# Nanobody replacements against a Cupin 2 conserved barrel domain-containing protein

Target sequence: MTSATRDEVPVALEGDGLELRVKPIGGGMSIGYLTLPRGTDMGPALKGMPGDACQCPHWGYVLKGRIRMRTAGGEETFEAGQAYYWSPGHVPVVEEDCELVEFSPTEEFEKVIDHVVSQAG

Starting nanobody, numbered sequentially along the chain: ELQLVESGGGLVQAGGSLTVSCAASGFTVGSAYTGWSRQAPGKERELVAYIGFSGRTNYEDTVKGRFTISRDNAKNTLYLQMNSLKPEDTAMYYCARVGFGTGDYLYWGQGTQVTVSG

All structures and outcomes here are computed predictions, not laboratory measurements.

## CDR3 and CDR1 against the target helix

Problem: Trial 1 makes the CDR3 replacement V98N. How does it compare with the starting design, our first reference?

Solution: Predicted affinity falls, so V98 stays. Both side chains rest against V117 in a target helix, but asparagine's polar amide probably suits that hydrophobic neighbour less well.

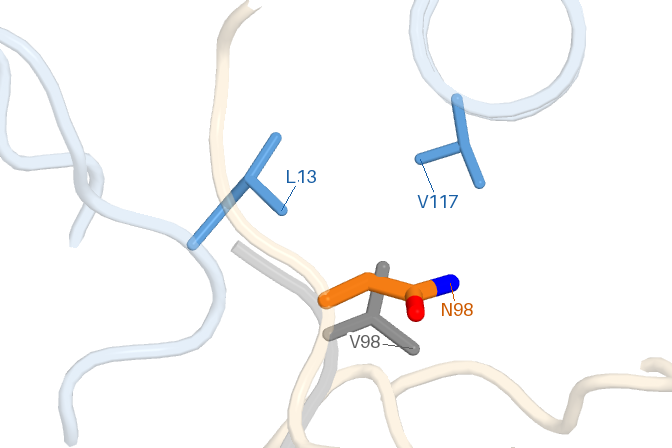
V98N beside target L13 and V117, with the old side chain gray, the new one orange and target residues blue. Each close-up shows one of several predicted models, with close polar atoms joined by dashes; the discussion ignores those that don't recur across predictions.

Problem: What does Y33M, in CDR1, do in trial 2?

Solution: Predicted affinity falls sharply, and Y33 is kept. Tyrosine contacts target A12, E110 and I113, hydrogen-bonds to E110 and D114, and pairs its backbone with that of A12. Methionine, lacking both ring and hydroxyl, yields no reliable model of the complex.

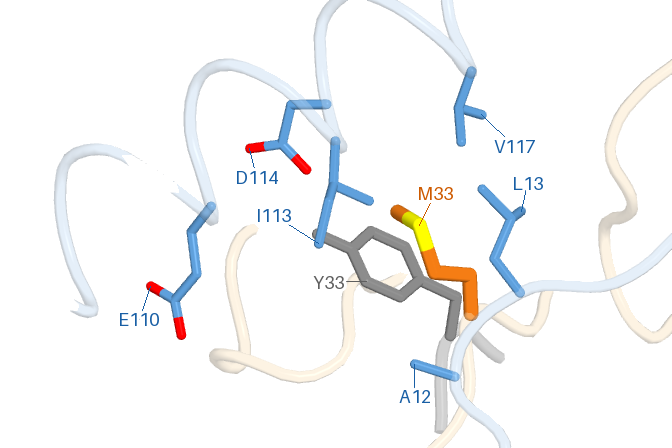
Y33M near target A12, E110, I113 and D114.

## CDR2 and CDR1 near target E110 and P10

Problem: Trial 3 adds a side chain to CDR2 with G55H. What follows?

Solution: Predicted affinity holds about level, leaving the reference unchanged. Histidine, like glycine, only grazes target E110, and the loss of binder F53's contact with target T106 has no evident cost.

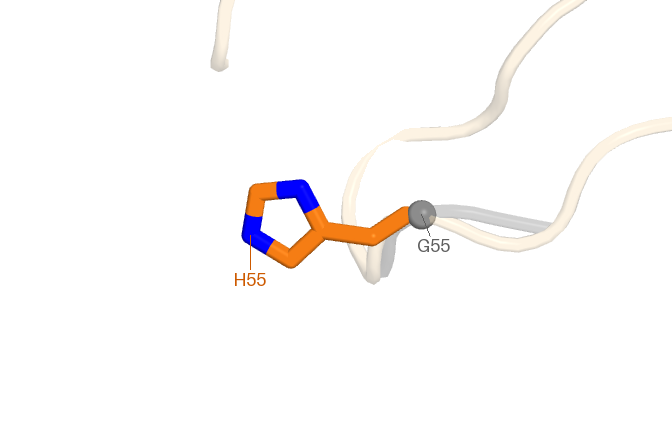
G55H, with no target residue close enough to draw.

Problem: Trial 4 puts a negative charge in CDR1 with S31D. What is the effect?

Solution: A large rise in predicted affinity makes this the reference. Either residue lies against target P10, so the local contact does not explain it. Elsewhere, binder A32 and F53 gain contacts with target A12 and F109 respectively, and binder Y50 hydrogen-bonds to target D114, while binder S54 loses its backbone bond to target E110. The loops may settle differently.

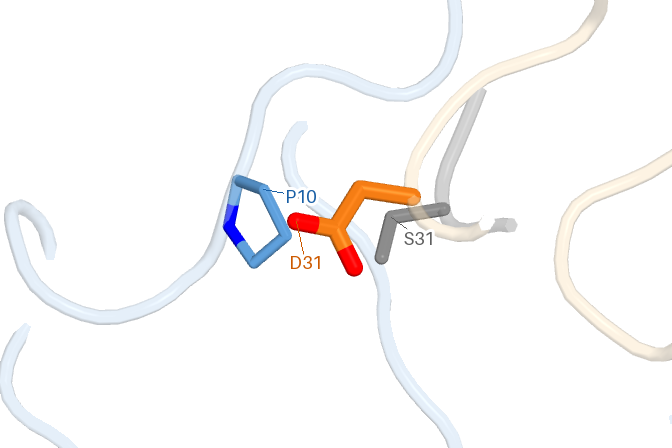
S31D beside target P10.

## Along the helix, from target V117 to E110

Problem: How does a larger hydrophobic residue, V98F, fare in trial 5?

Solution: It lowers predicted affinity, so valine remains. In the reference, V98 touches target L13 and V117; phenylalanine keeps only V117. Binder A32 and Y33 also lose their packing against target A12. Despite some new contacts along the helix, the ring seems too bulky here.

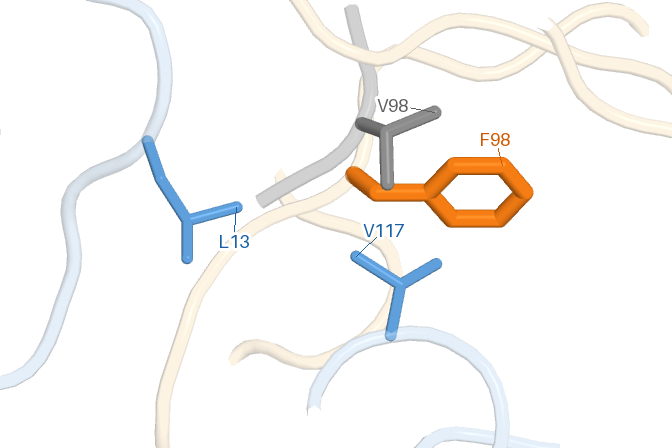
V98F near target L13 and V117.

Problem: Trial 6 removes a CDR2 hydroxyl with S54A. What happens?

Solution: Predicted affinity rises, and A54 joins D31 in the reference. Serine's side-chain hydrogen bond to target E110 gives way to a backbone one. Binder Y33 meanwhile shifts its contacts from target L13 and E110 to D114 and V117. The serine hydroxyl appears dispensable when the backbone can engage the carboxylate.

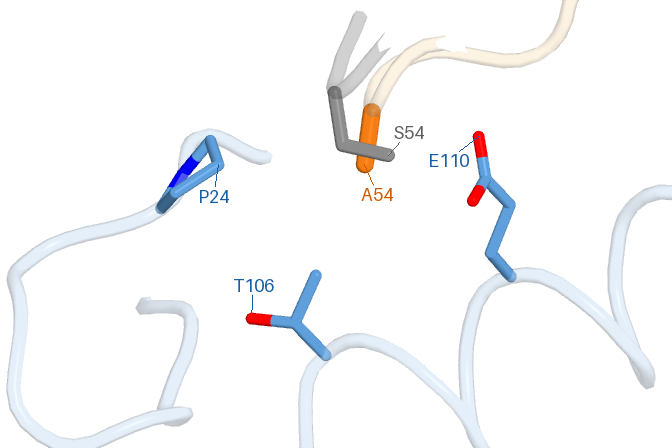
S54A near target P24, T106 and E110.

## CDR3 and CDR1 along target A12 to L18

Problem: What comes of T102S, in CDR3, in trial 7?

Solution: Predicted affinity barely moves, and T102 stays. Both residues hydrogen-bond to D16, in a target loop, through backbone and hydroxyl, so threonine's methyl seems to add little.

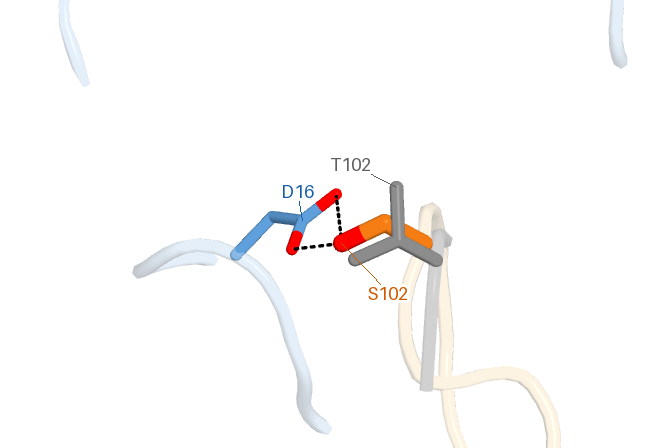
T102S beside target D16.

Problem: Trial 8 trades a CDR3 ring for a branched chain, F100I. How does that rank?

Solution: About level in predicted affinity, so the reference keeps F100. Phenylalanine covers target L13, G15, L18, M42 and V116, whereas isoleucine reaches only L13 and E14. The backbone pairing with target E14 survives, and new contacts from binder Y33 and F53 may compensate.

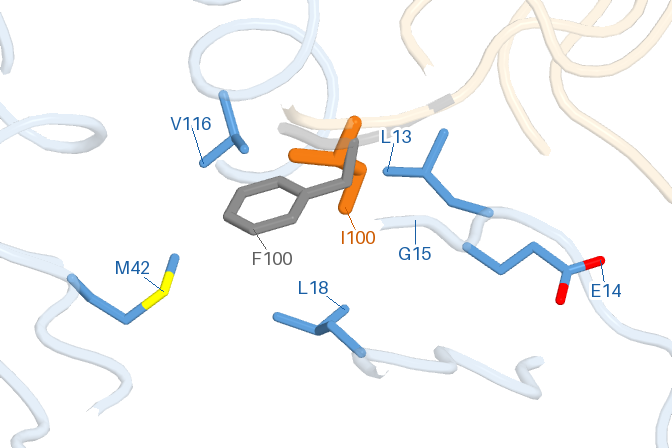
F100I among target L13, E14, L18, M42 and V116.

Problem: Trial 9 places a positive charge in CDR1 with Y33K. What results?

Solution: Predicted affinity falls steeply, and the reference stands. Y33 sits against target A12, I113, D114 and V117; with lysine, the binder cannot be placed with confidence. Even near acidic D114, a flexible charged chain is probably a poor substitute for the ring.

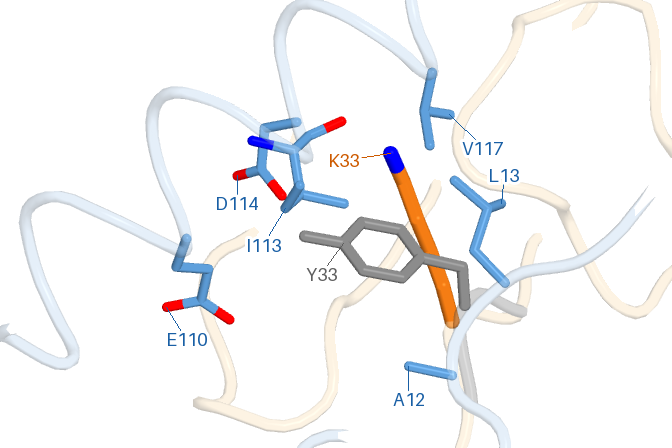
Y33K laid onto the earlier design's pose, near target A12, I113, D114 and V117.

Problem: What about F100L, in trial 10?

Solution: There is no clear change in predicted affinity, and F100 remains. Leucine retains target L13, L18 and the backbone bond to E14, but gives up G15, M42 and V116. As with isoleucine, an aromatic ring appears optional.

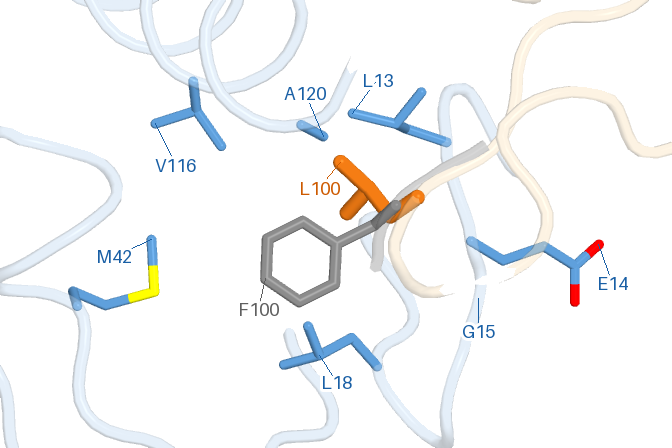
F100L among target L13, E14, L18, M42 and V116.

## The flanks near target P10 and D114

Problem: Trial 11 combines D31Y in CDR1 with N58L in CDR2. How does the pair fare?

Solution: Predicted affinity falls a long way, and neither is kept. Y31 extends beyond target P10 to K23 and P24. L58 still touches target D114 but cannot make asparagine's hydrogen bond, and binder Y33 and Y50 stop packing against that aspartate. Either replacement could be responsible.

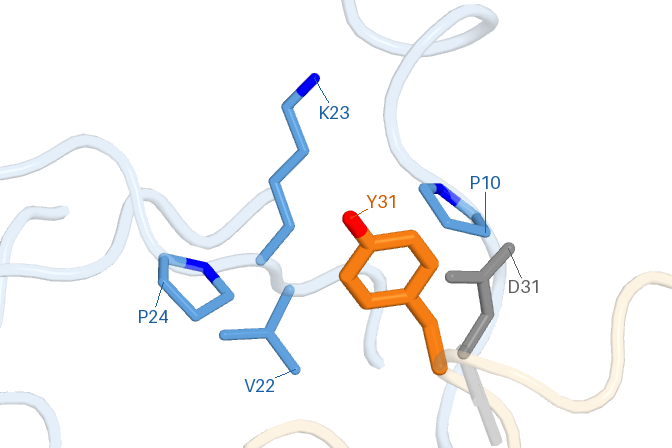
D31Y near target P10, K23 and P24.

## CDR3 between target D16 and A120

Problem: What does G101Y do to the design in trial 12?

Solution: Predicted affinity falls, so glycine stays. G101 skims target D16, while tyrosine only brushes L18 and A120. Binder T102 loses its backbone bond to target D16, and binder F100 exchanges target M42 for E14 and L20, suggesting a displaced loop.

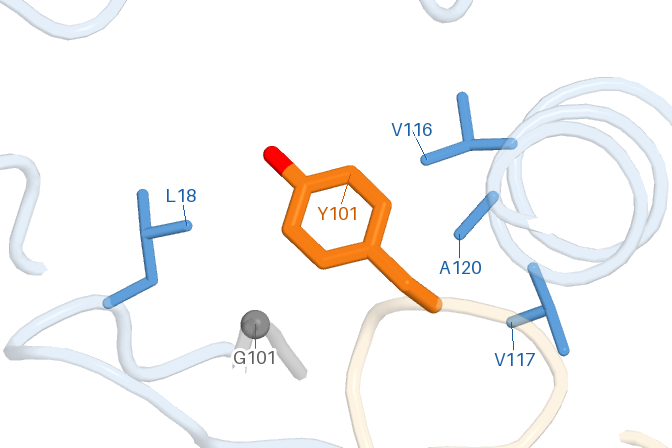
G101Y near target L18 and A120, with the old binder laid onto the new pose.

Problem: Trial 13 pairs G103S with the charge reversal D104R. What is the outcome?

Solution: Predicted affinity rises, and both enter the reference. D104 hardly reaches target A120; arginine lies against it and hydrogen-bonds to the backbone of target V117, S118 and A120. S103 grazes target D16, where glycine has no stable contact. Arginine plausibly suits the exposed carbonyls at the helix end, though this trial cannot separate the replacements.

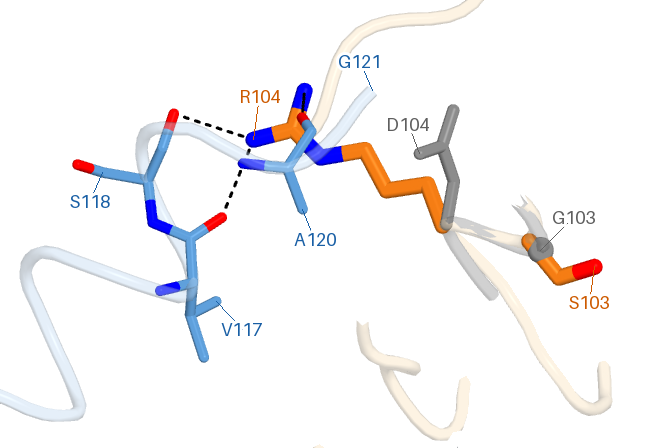
D104R and G103S with target V117, S118, A120 and G121.

## Around target E14 and D16

Problem: How do Y33L in CDR1 and L106F in CDR3 fare together in trial 14?

Solution: The pair lowers predicted affinity and is set aside. L33 preserves the backbone bond to target A12 and contacts with A12, I113 and V117, but loses D114. F106 meets target E14 as leucine does. Losing tyrosine's hydrogen bond is a plausible cause, but F106 may contribute.

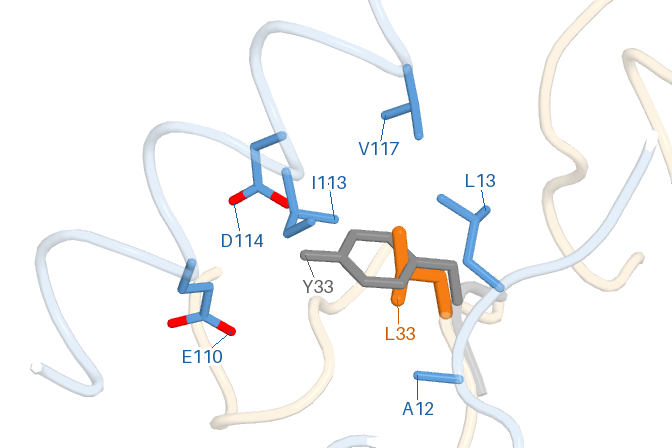
Y33L near target A12, I113, D114 and V117.

Problem: Trial 15 makes G99F in CDR3. What happens?

Solution: The fall in predicted affinity is large, and G99 stays. Glycine lightly touches target L13, E14 and A120. Phenylalanine presses against E14 and G15, but binder R104 loses its bonds to the backbone of target V117 and A120, and binder T102 no longer packs against target D16. The added bulk probably distorts CDR3.

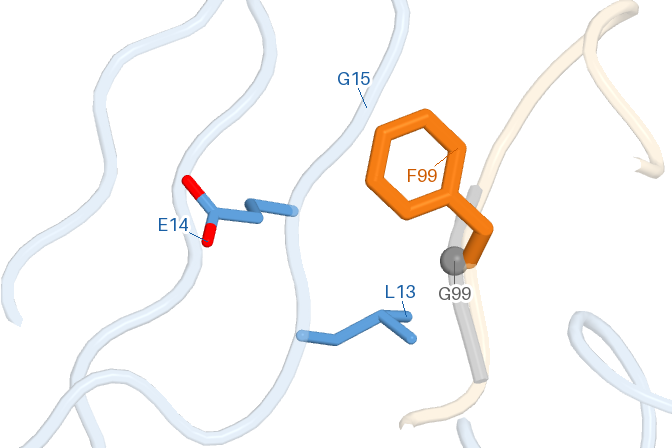
G99F beside target L13, E14 and G15.

Problem: With S103 and R104 present, what does T102S do in trial 16?

Solution: Predicted affinity is again essentially unchanged, and T102 is retained. Serine loses threonine's packing against target D16 but preserves the hydrogen bonds.

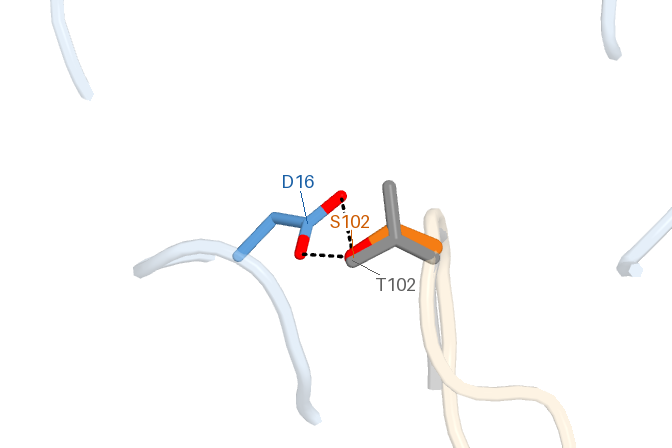
T102S next to target D16.

## Both ends of the target helix

Problem: Trial 17 joins F53Y in CDR2 to R104N in CDR3. How do they compare with the reference?

Solution: Predicted affinity falls, so neither is adopted. Y53 hydrogen-bonds to target S30 and gains K23, P24 and I113, but leaves T106 and F109. The shorter N104 still touches target A120 without arginine's bonds to the target backbone. The cost could come from either site.

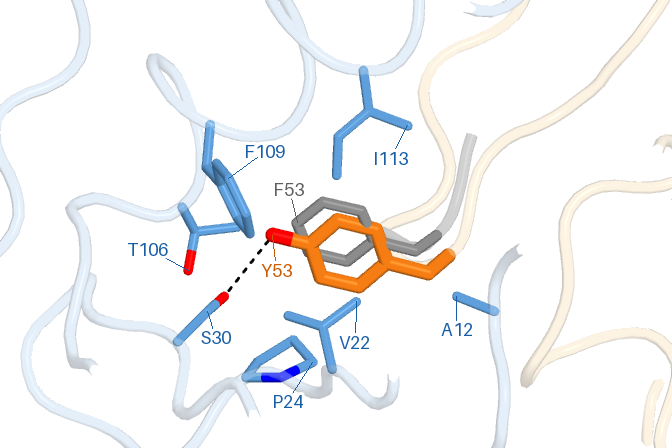
F53Y among target V22, P24, S30, T106 and F109.

## What the target wants from a binder

The best design carries S31D, S54A, G103S and D104R, with predicted affinity far above the start and a confidently modelled interface.

Its sequence: ELQLVESGGGLVQAGGSLTVSCAASGFTVGDAYTGWSRQAPGKERELVAYIGFAGRTNYEDTVKGRFTISRDNAKNTLYLQMNSLKPEDTAMYYCARVGFGTSRYLYWGQGTQVTVSG

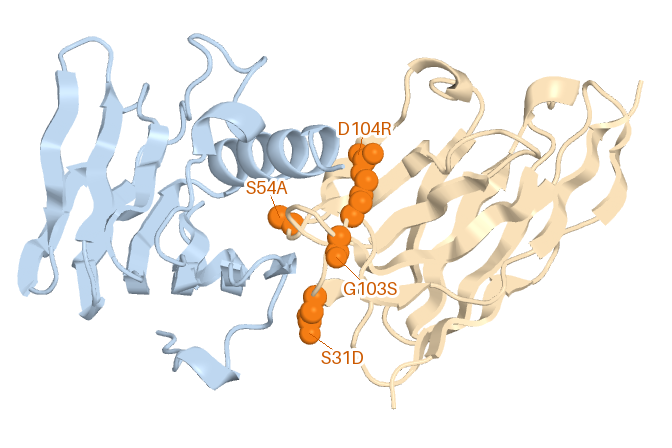
The final complex, target pale blue and binder pale orange, with side chains that differ from the start as orange spheres.

The predictions favor tyrosine at binder position 33, bridging target A12 and the helix while hydrogen-bonding to D114. They also favor aspartate at binder position 31, for reasons the contacts leave uncertain, and alanine over serine at 54. In the modelled CDR2, the backbone from F53 to R56 engages target E110, while binder Y50, R56 and N58 give target D114 polar partners.

In CDR3, the predictions prefer compact, hydrophobic valine at 98, and arginine at 104, alongside S103, reaching the helix end. Position 100 accepts phenylalanine, leucine or isoleucine, each pairing its backbone with target E14. Position 102 accepts threonine or serine, each offering target D16 a hydroxyl.

They disfavor methionine or lysine at binder position 33, asparagine or phenylalanine at 98, and aromatic bulk in place of G99 or G101. D31Y with N58L, Y33L with L106F, and F53Y with R104N are disfavored as pairs. Against this target, a larger side chain's extra contacts tend not to raise predicted affinity when they come with lost hydrogen bonds elsewhere.